The target is an N-terminal E2 ubiquitin-conjugating enzyme from Opisthokonta, or possibly a single domain of it.

Target sequence: MESGLTTMAAMSPSKRRLQKELMSLIREPPPGVHVDGALAEQNLTQWIVHMEGAKGTLYEGELFQLQFKFSSKYPFDSPEVTFIGGNIPVHPHVYSNGHICLSILTEDWSPALSVQSVCLSIVSMLSSCKEKKRPPDNTFYVKTCNKNPKKTKWWYHDDSV

Starting minibinder: SRRRRMQIREAKRLLREARKAFRKLLRESGNRQAKELAKEWLRLAKGYVEKDPVAAIYLFKELLGLIEAVLAQ

Here is the predicted structure of the unmutated complex.
Amino acid sequence: MESGLTTMAAMSPSKRRLQKELMSLIREPPPGVHVDGALAEQNLTQWIVHMEGAKGTLYEGELFQLQFKFSSKYPFDSPEVTFIGGNIPVHPHVYSNGHICLSILTEDWSPALSVQSVCLSIVSMLSSCKEKKRPPDNTFYVKTCNKNPKKTKWWYHDDSV
Amino acid sequence: SRRRRMQIREAKRLLREARKAFRKLLRESGNRQAKELAKEWLRLAKGYVEKDPVAAIYLFKELLGLIEAVLAQ
């Protein structure tokens, strides 16, 4: 763990912001959201967040894993956020490779947003789902996409207008 | 709106504080990496004052914290 004030002075502003966000998320997590604090403390630029589907939704009782990756320009750059592991949710805005179609992860990102904001938005996206299905372009997207979802230029579907 | 105008005023106040602190950093610190990080952070944060003043406020406070920590070394 951090050993003292000299270690804190070596942190970039990005890492200082991430440390503050990590502490807040550990101390006051949203319902169903749990960050792996030990992994994040080892590498502040990559977090694993566990997420449970909310009660009364199509995802009730399901457990998901999200990977957050942060560039050195965070929070000016959005986090790279993907579902990982063996249970990637089936959702019209979630590709089978775990990529997430959510505008706040790309063009609507603001430095006023946070990991907590993103987690709440993903819970909301899942909770509003009326039918479990993949995006209509899933097979094509998965075979042709950039592995970093932030570098993929999204063509917004009619329902996003 | 009145709330947005108040937020822009606060962002502008913090911008003035951040510029003052940055000039002190340039004068008093030999830490080239910290100076470059602070310069780039200030440049990027300034772009939010009008379009997203809440973001600007957060970004200036974070910059002031960095500068304070570096100058305390």

The site combines a partly helical stretch near the target's N terminus (A9 to R17) with two target loops, K73 to F76 and S110 to A112. The 73-residue binder faces it mainly with helices 2 and 3. All structures and changes in binding described here are computed, not measured. Each variant adds one mutation to the working design, meaning the best design so far, and is ranked against it.

## Variant 1: V54L

For the V54L variant, we expect binding on par with the starting design's. On binder helix 3, valine only grazes target A112, whereas leucine packs against it. Binder L37 and A45 lose their respective contacts with target S12 and F76, which may cancel any benefit. V54 stays.

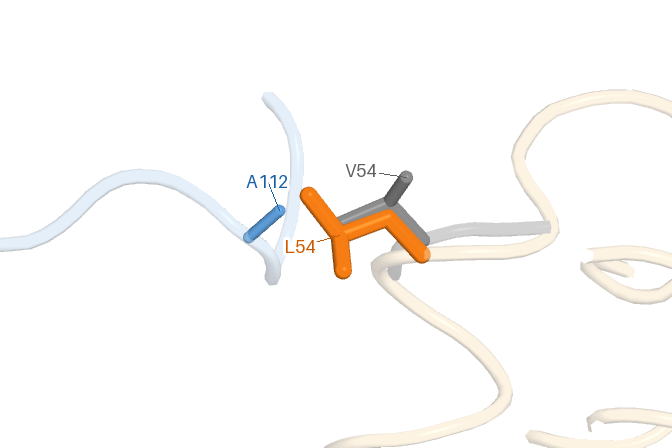
V54L beside target A112, with the old side chain in gray, the new one in orange and the target in blue. These views use one predicted model apiece and draw its polar contacts as dashes; only those that persist from model to model count as bonds in the text.

## Variant 2: L66E

L66E is predicted to stabilize the complex. Leucine on helix 3 rests against target P13. Glutamate keeps that contact and adds a salt bridge to target R16, a charge pairing that probably supplies the gain. L66E enters the working design.

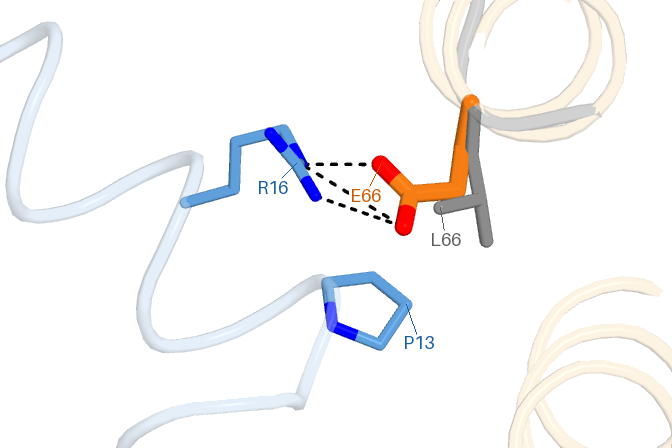
L66E with target P13 and R16, the old binder superimposed on the new pose.

## Variant 3: L59F

The L59F mutation is expected to hurt binding severely. L59, on helix 3, touches both target loops, at F76 and P111. With phenylalanine, the binder cannot be placed reliably, perhaps because a rigid ring is too bulky for the space leucine fills. L59 stays.

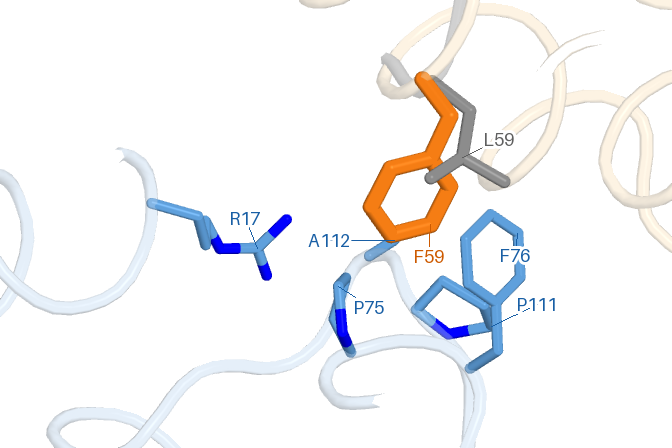
L59F overlaid on the earlier design's pose, with target R17, P75, F76, P111 and A112.

## Variant 4: L59Y

The binder is changed by L59Y, and a large predicted impairment follows. Leucine's packing against target F76 and P111 again gives way to an uncertain binding arrangement. Tyrosine plausibly shares phenylalanine's problem of fit while bringing a hydroxyl to a nonpolar surface. The mutation is dropped.

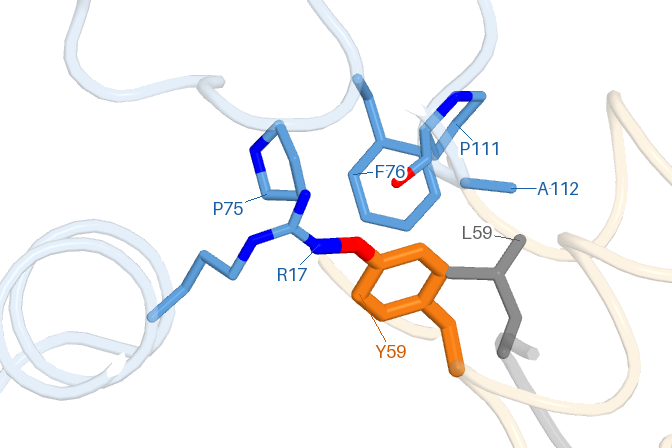
L59Y among target R17, P75, F76, P111 and A112.

## Variant 5: A45L

Versus the working design, A45L is predicted to bind far worse. A45, on helix 2, lies just within reach of target F76. The variant has no dependable pose to inspect, but a light contact need not mean spare room, and leucine may crowd the ring. Alanine is retained.

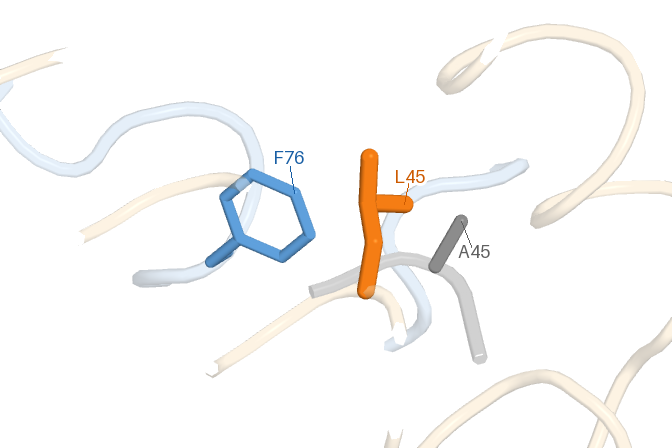
A45L next to target F76.

## Variant 6: L44F

For the L44F variant, we expect much weaker binding than the working design's. L44, also on helix 2, lies against target F76. Although two aromatic rings can pack well, no well-defined complex emerges here, suggesting that shape matters as well as hydrophobicity. L44 stays.

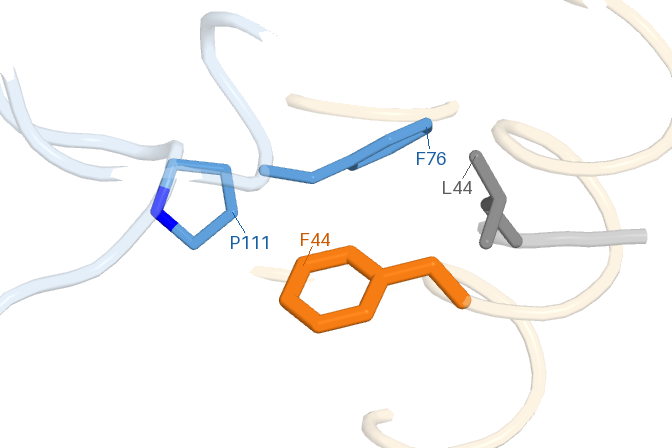
L44F with target F76 and P111.

## Variant 7: W41Y

W41Y is computed to destabilize the complex greatly. From helix 2, tryptophan spans target P13, S14, P75 and F76, while tyrosine reaches only P13 and F76. Binder E62 also switches its salt bridge from target R17 to K20. The smaller ring appears unable to cover this surface, and W41 is kept.

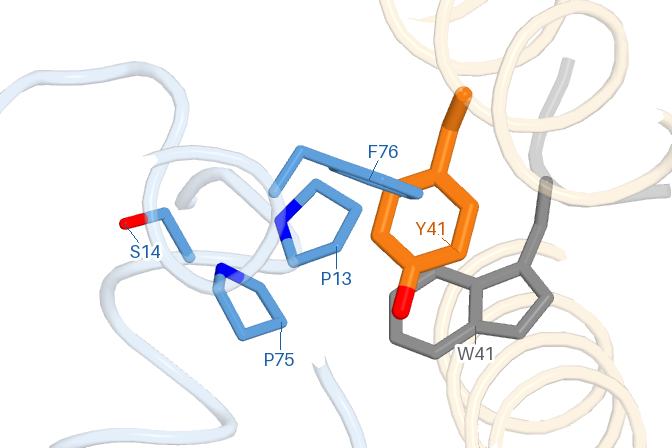
W41Y against target P13, S14, P75 and F76.

## Variant 8: Y48I

The Y48I mutation sharply hurts predicted binding. Y48, on helix 2, contacts target F76 and P111, and aromatic rings generally pack well on both phenylalanine and proline. The shorter, branched isoleucine may fail to span them, although the variant's placement is too uncertain to tell. Tyrosine remains.

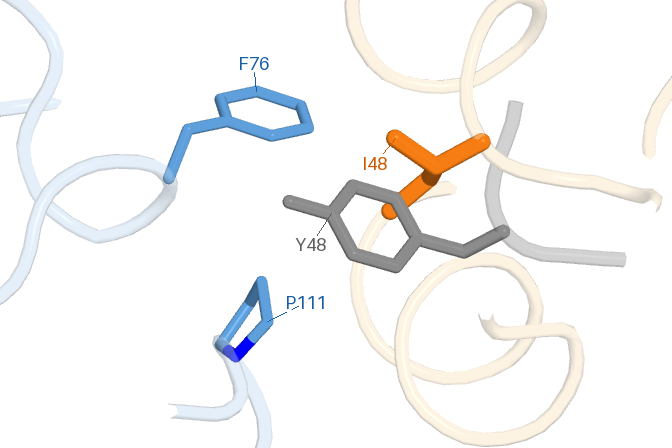
Y48I beside target F76 and P111.

## Variant 9: L59E

Changing the binder by L59E brings a large impairment in modelled binding. No trustworthy pose replaces the one in which leucine meets target F76 and P111. Burying a carboxylate against these nonpolar side chains would probably be costly, so L59 again stays.

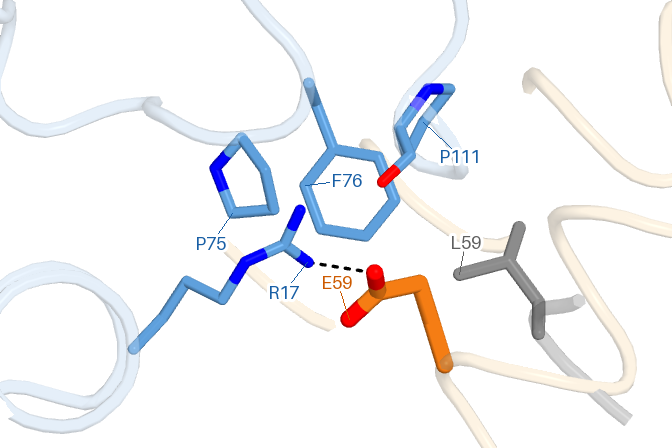
L59E with target R17, P75, F76 and P111.

## Variant 10: L37D

Compared with the working design, L37D is expected to bind better. Leucine on helix 2 touches target S12 and P13, whereas aspartate touches only P13, so the contacts do not explain the gain. One possibility is that a negative charge suits the start of the target helix at P13. L37D is carried forward.

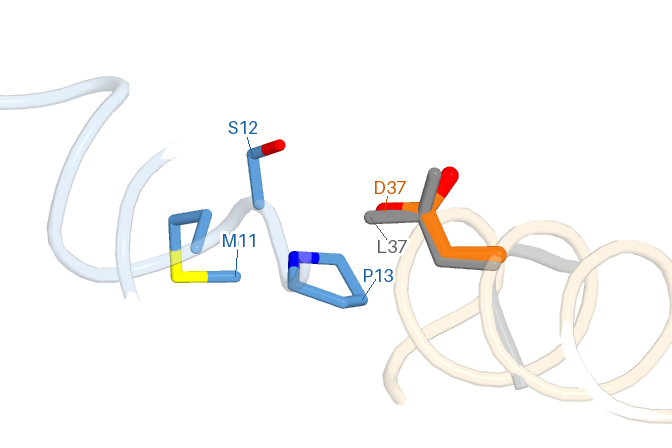
L37D near target M11, S12 and P13.

## Variant 11: L44W

For the L44W variant, we expect far weaker binding. Tryptophan keeps target F76 and reaches K73, while binder A45 gains contact with target F76. On helix 3, however, A55 loses target P111, and Y58 trades target A112 for R17. The bulky ring may lever the binder away from the P111 loop. Leucine is retained.

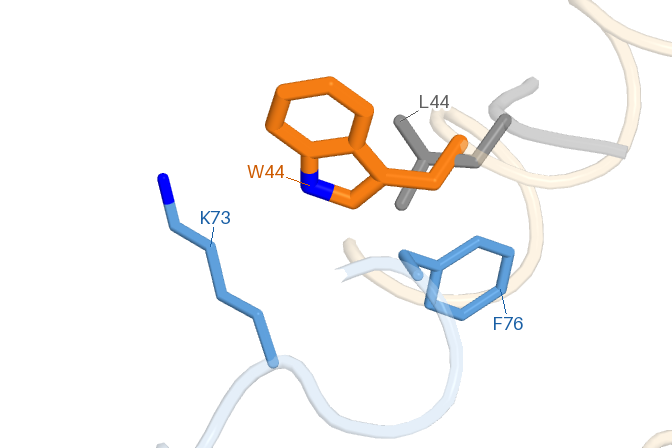
L44W with target K73 and F76.

## Variant 12: D52S

D52S is predicted to destabilize the complex substantially. D52, in the loop between binder helices 2 and 3, forms a hydrogen bond with target S110. Serine can also form hydrogen bonds, but it scarcely reaches S110 and is probably too short. D52 stays.

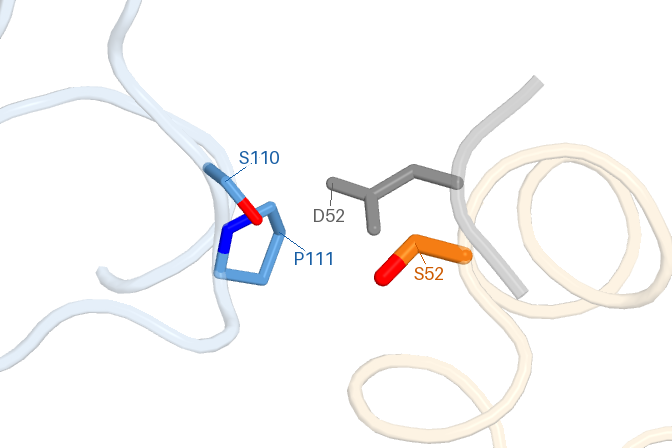
D52S beside target S110 and P111.

## Variant 13: W41M

The W41M mutation hurts computed binding. In the current working design, tryptophan covers target P13, P75 and F76, of which methionine retains only F76. Target R17 also gains packing from binder Y58 and loses it from E62. As with tyrosine, reduced coverage is the likely cost, and W41 remains.

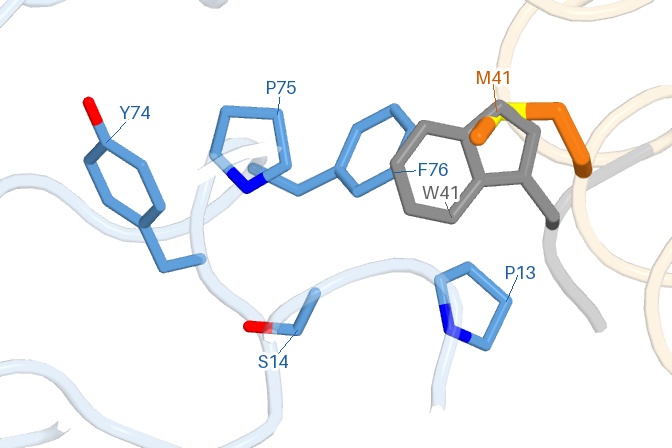
W41M with target P13, S14, Y74, P75 and F76.

## Variant 14: Y58I

The binder is changed by Y58I, and a predicted enhancement follows. Both side chains pack from helix 3 onto target A112, so the contacts offer no clear explanation. A compact aliphatic group may simply fit the alanine methyl better. Y58I joins the working design.

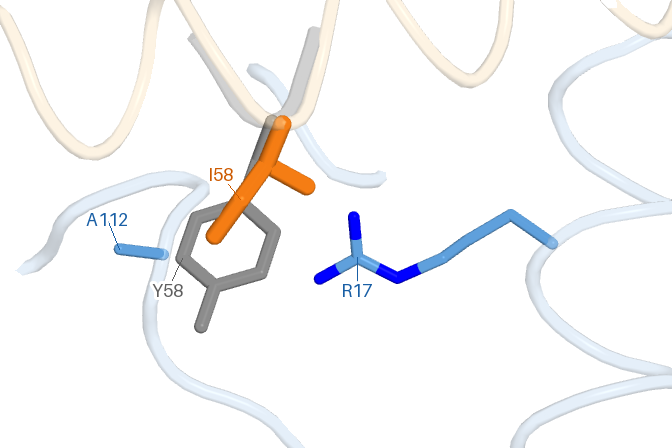
Y58I near target R17 and A112.

## Variant 15: V54N

Versus the working design, V54N is predicted to bind about equally well. Asparagine, like valine, only brushes target A112. Together with V54L, this suggests a peripheral position that tolerates both polar and nonpolar side chains. Valine is left in place.

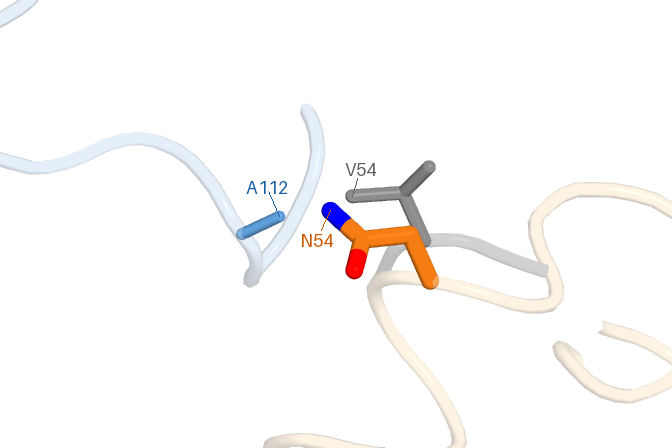
V54N beside target A112.

## Variant 16: I58E

For the I58E variant, we expect much weaker binding. Isoleucine sits against target A112, whereas glutamate makes no lasting target contact. Loss of this nonpolar packing is the likely cause, and a new contact between binder A45 and target F76 does not compensate. I58 stays.

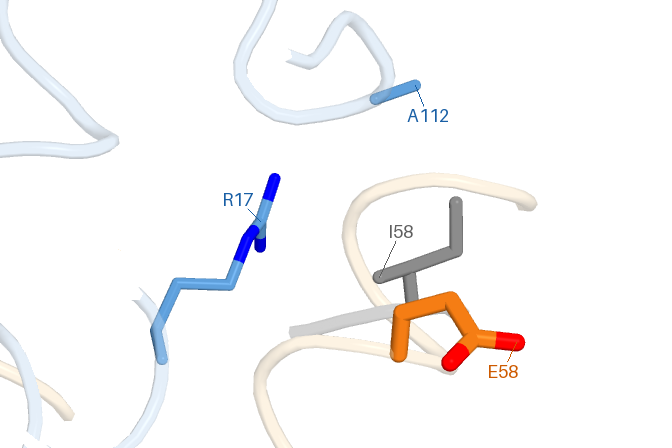
I58E with target R17 and A112.

## Variant 17: A55Q

A55Q strongly destabilizes the modelled complex. Alanine on helix 3 rests on target P111, and glutamine touches A112 as well. However, binder D52 loses its hydrogen bond to target S110, and binder I58 loses A112. The longer side chain seems to displace its neighbors from the loop, so alanine is kept.

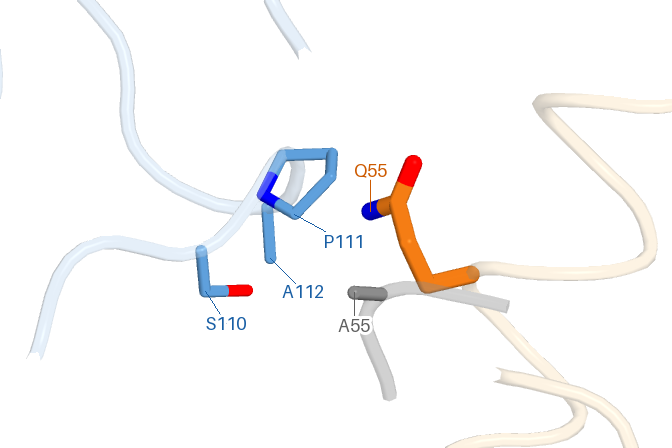
A55Q against target S110, P111 and A112.

## Variant 18: E66F

The E66F mutation is predicted to help binding. Glutamate now packs against target P13 and R16, besides forming its salt bridge. Phenylalanine gives up the bridge but keeps both packing partners and adds target S12. Binder W41 and A45 also regain target S14 and F76, respectively. Broader packing apparently outweighs the charge pair, and E66F is carried forward.

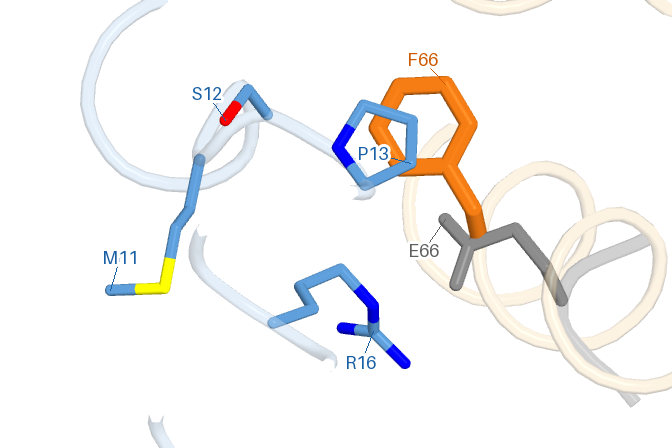
E66F with target M11, S12, P13 and R16.

## The resulting design

The best design overall carries L37D, Y58I and L66F, the last by way of glutamate. It is predicted to bind far better than the start, and its interface is modelled with confidence.

Final sequence: SRRRRMQIREAKRLLREARKAFRKLLRESGNRQAKEDAKEWLRLAKGYVEKDPVAAIILFKELLGFIEAVLAQ

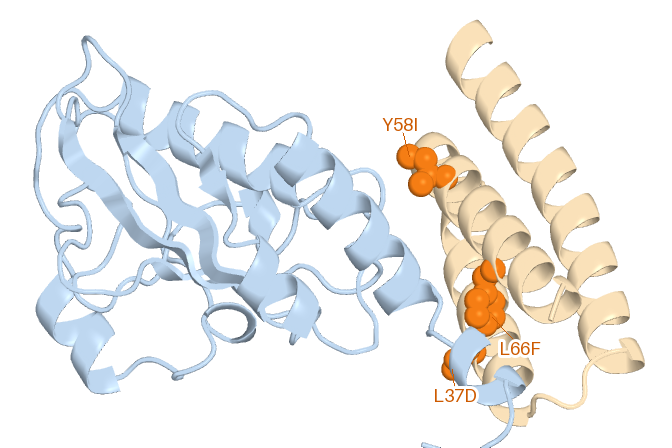
The final complex, with the target in pale blue, the binder in pale orange and side chains that differ from the start as orange spheres.

## What the target wants from a binder

The predictions favor a closely fitted, largely nonpolar surface around target F76 and P111. On the binder, this means a broad tryptophan at 41 that also reaches target P13, an aromatic ring at 48, leucines at 44 and 59, and small alanines at 45 and 55. Binder D52 adds a hydrogen bond to target S110. Binder E62 pairs with target R17, and binder Q73 touches target A9, but neither position is varied.

Around this core, the predictions prefer aspartate to leucine at binder position 37, and isoleucine to tyrosine or glutamate at 58. Position 66 benefits from reaching target R16 as well as P13, with phenylalanine ahead of glutamate, while position 54 is tolerant. The predictions argue against extra bulk at 44, 45, 55 or 59, smaller side chains at 41, 48 or 52, and negative charge at 58 or 59.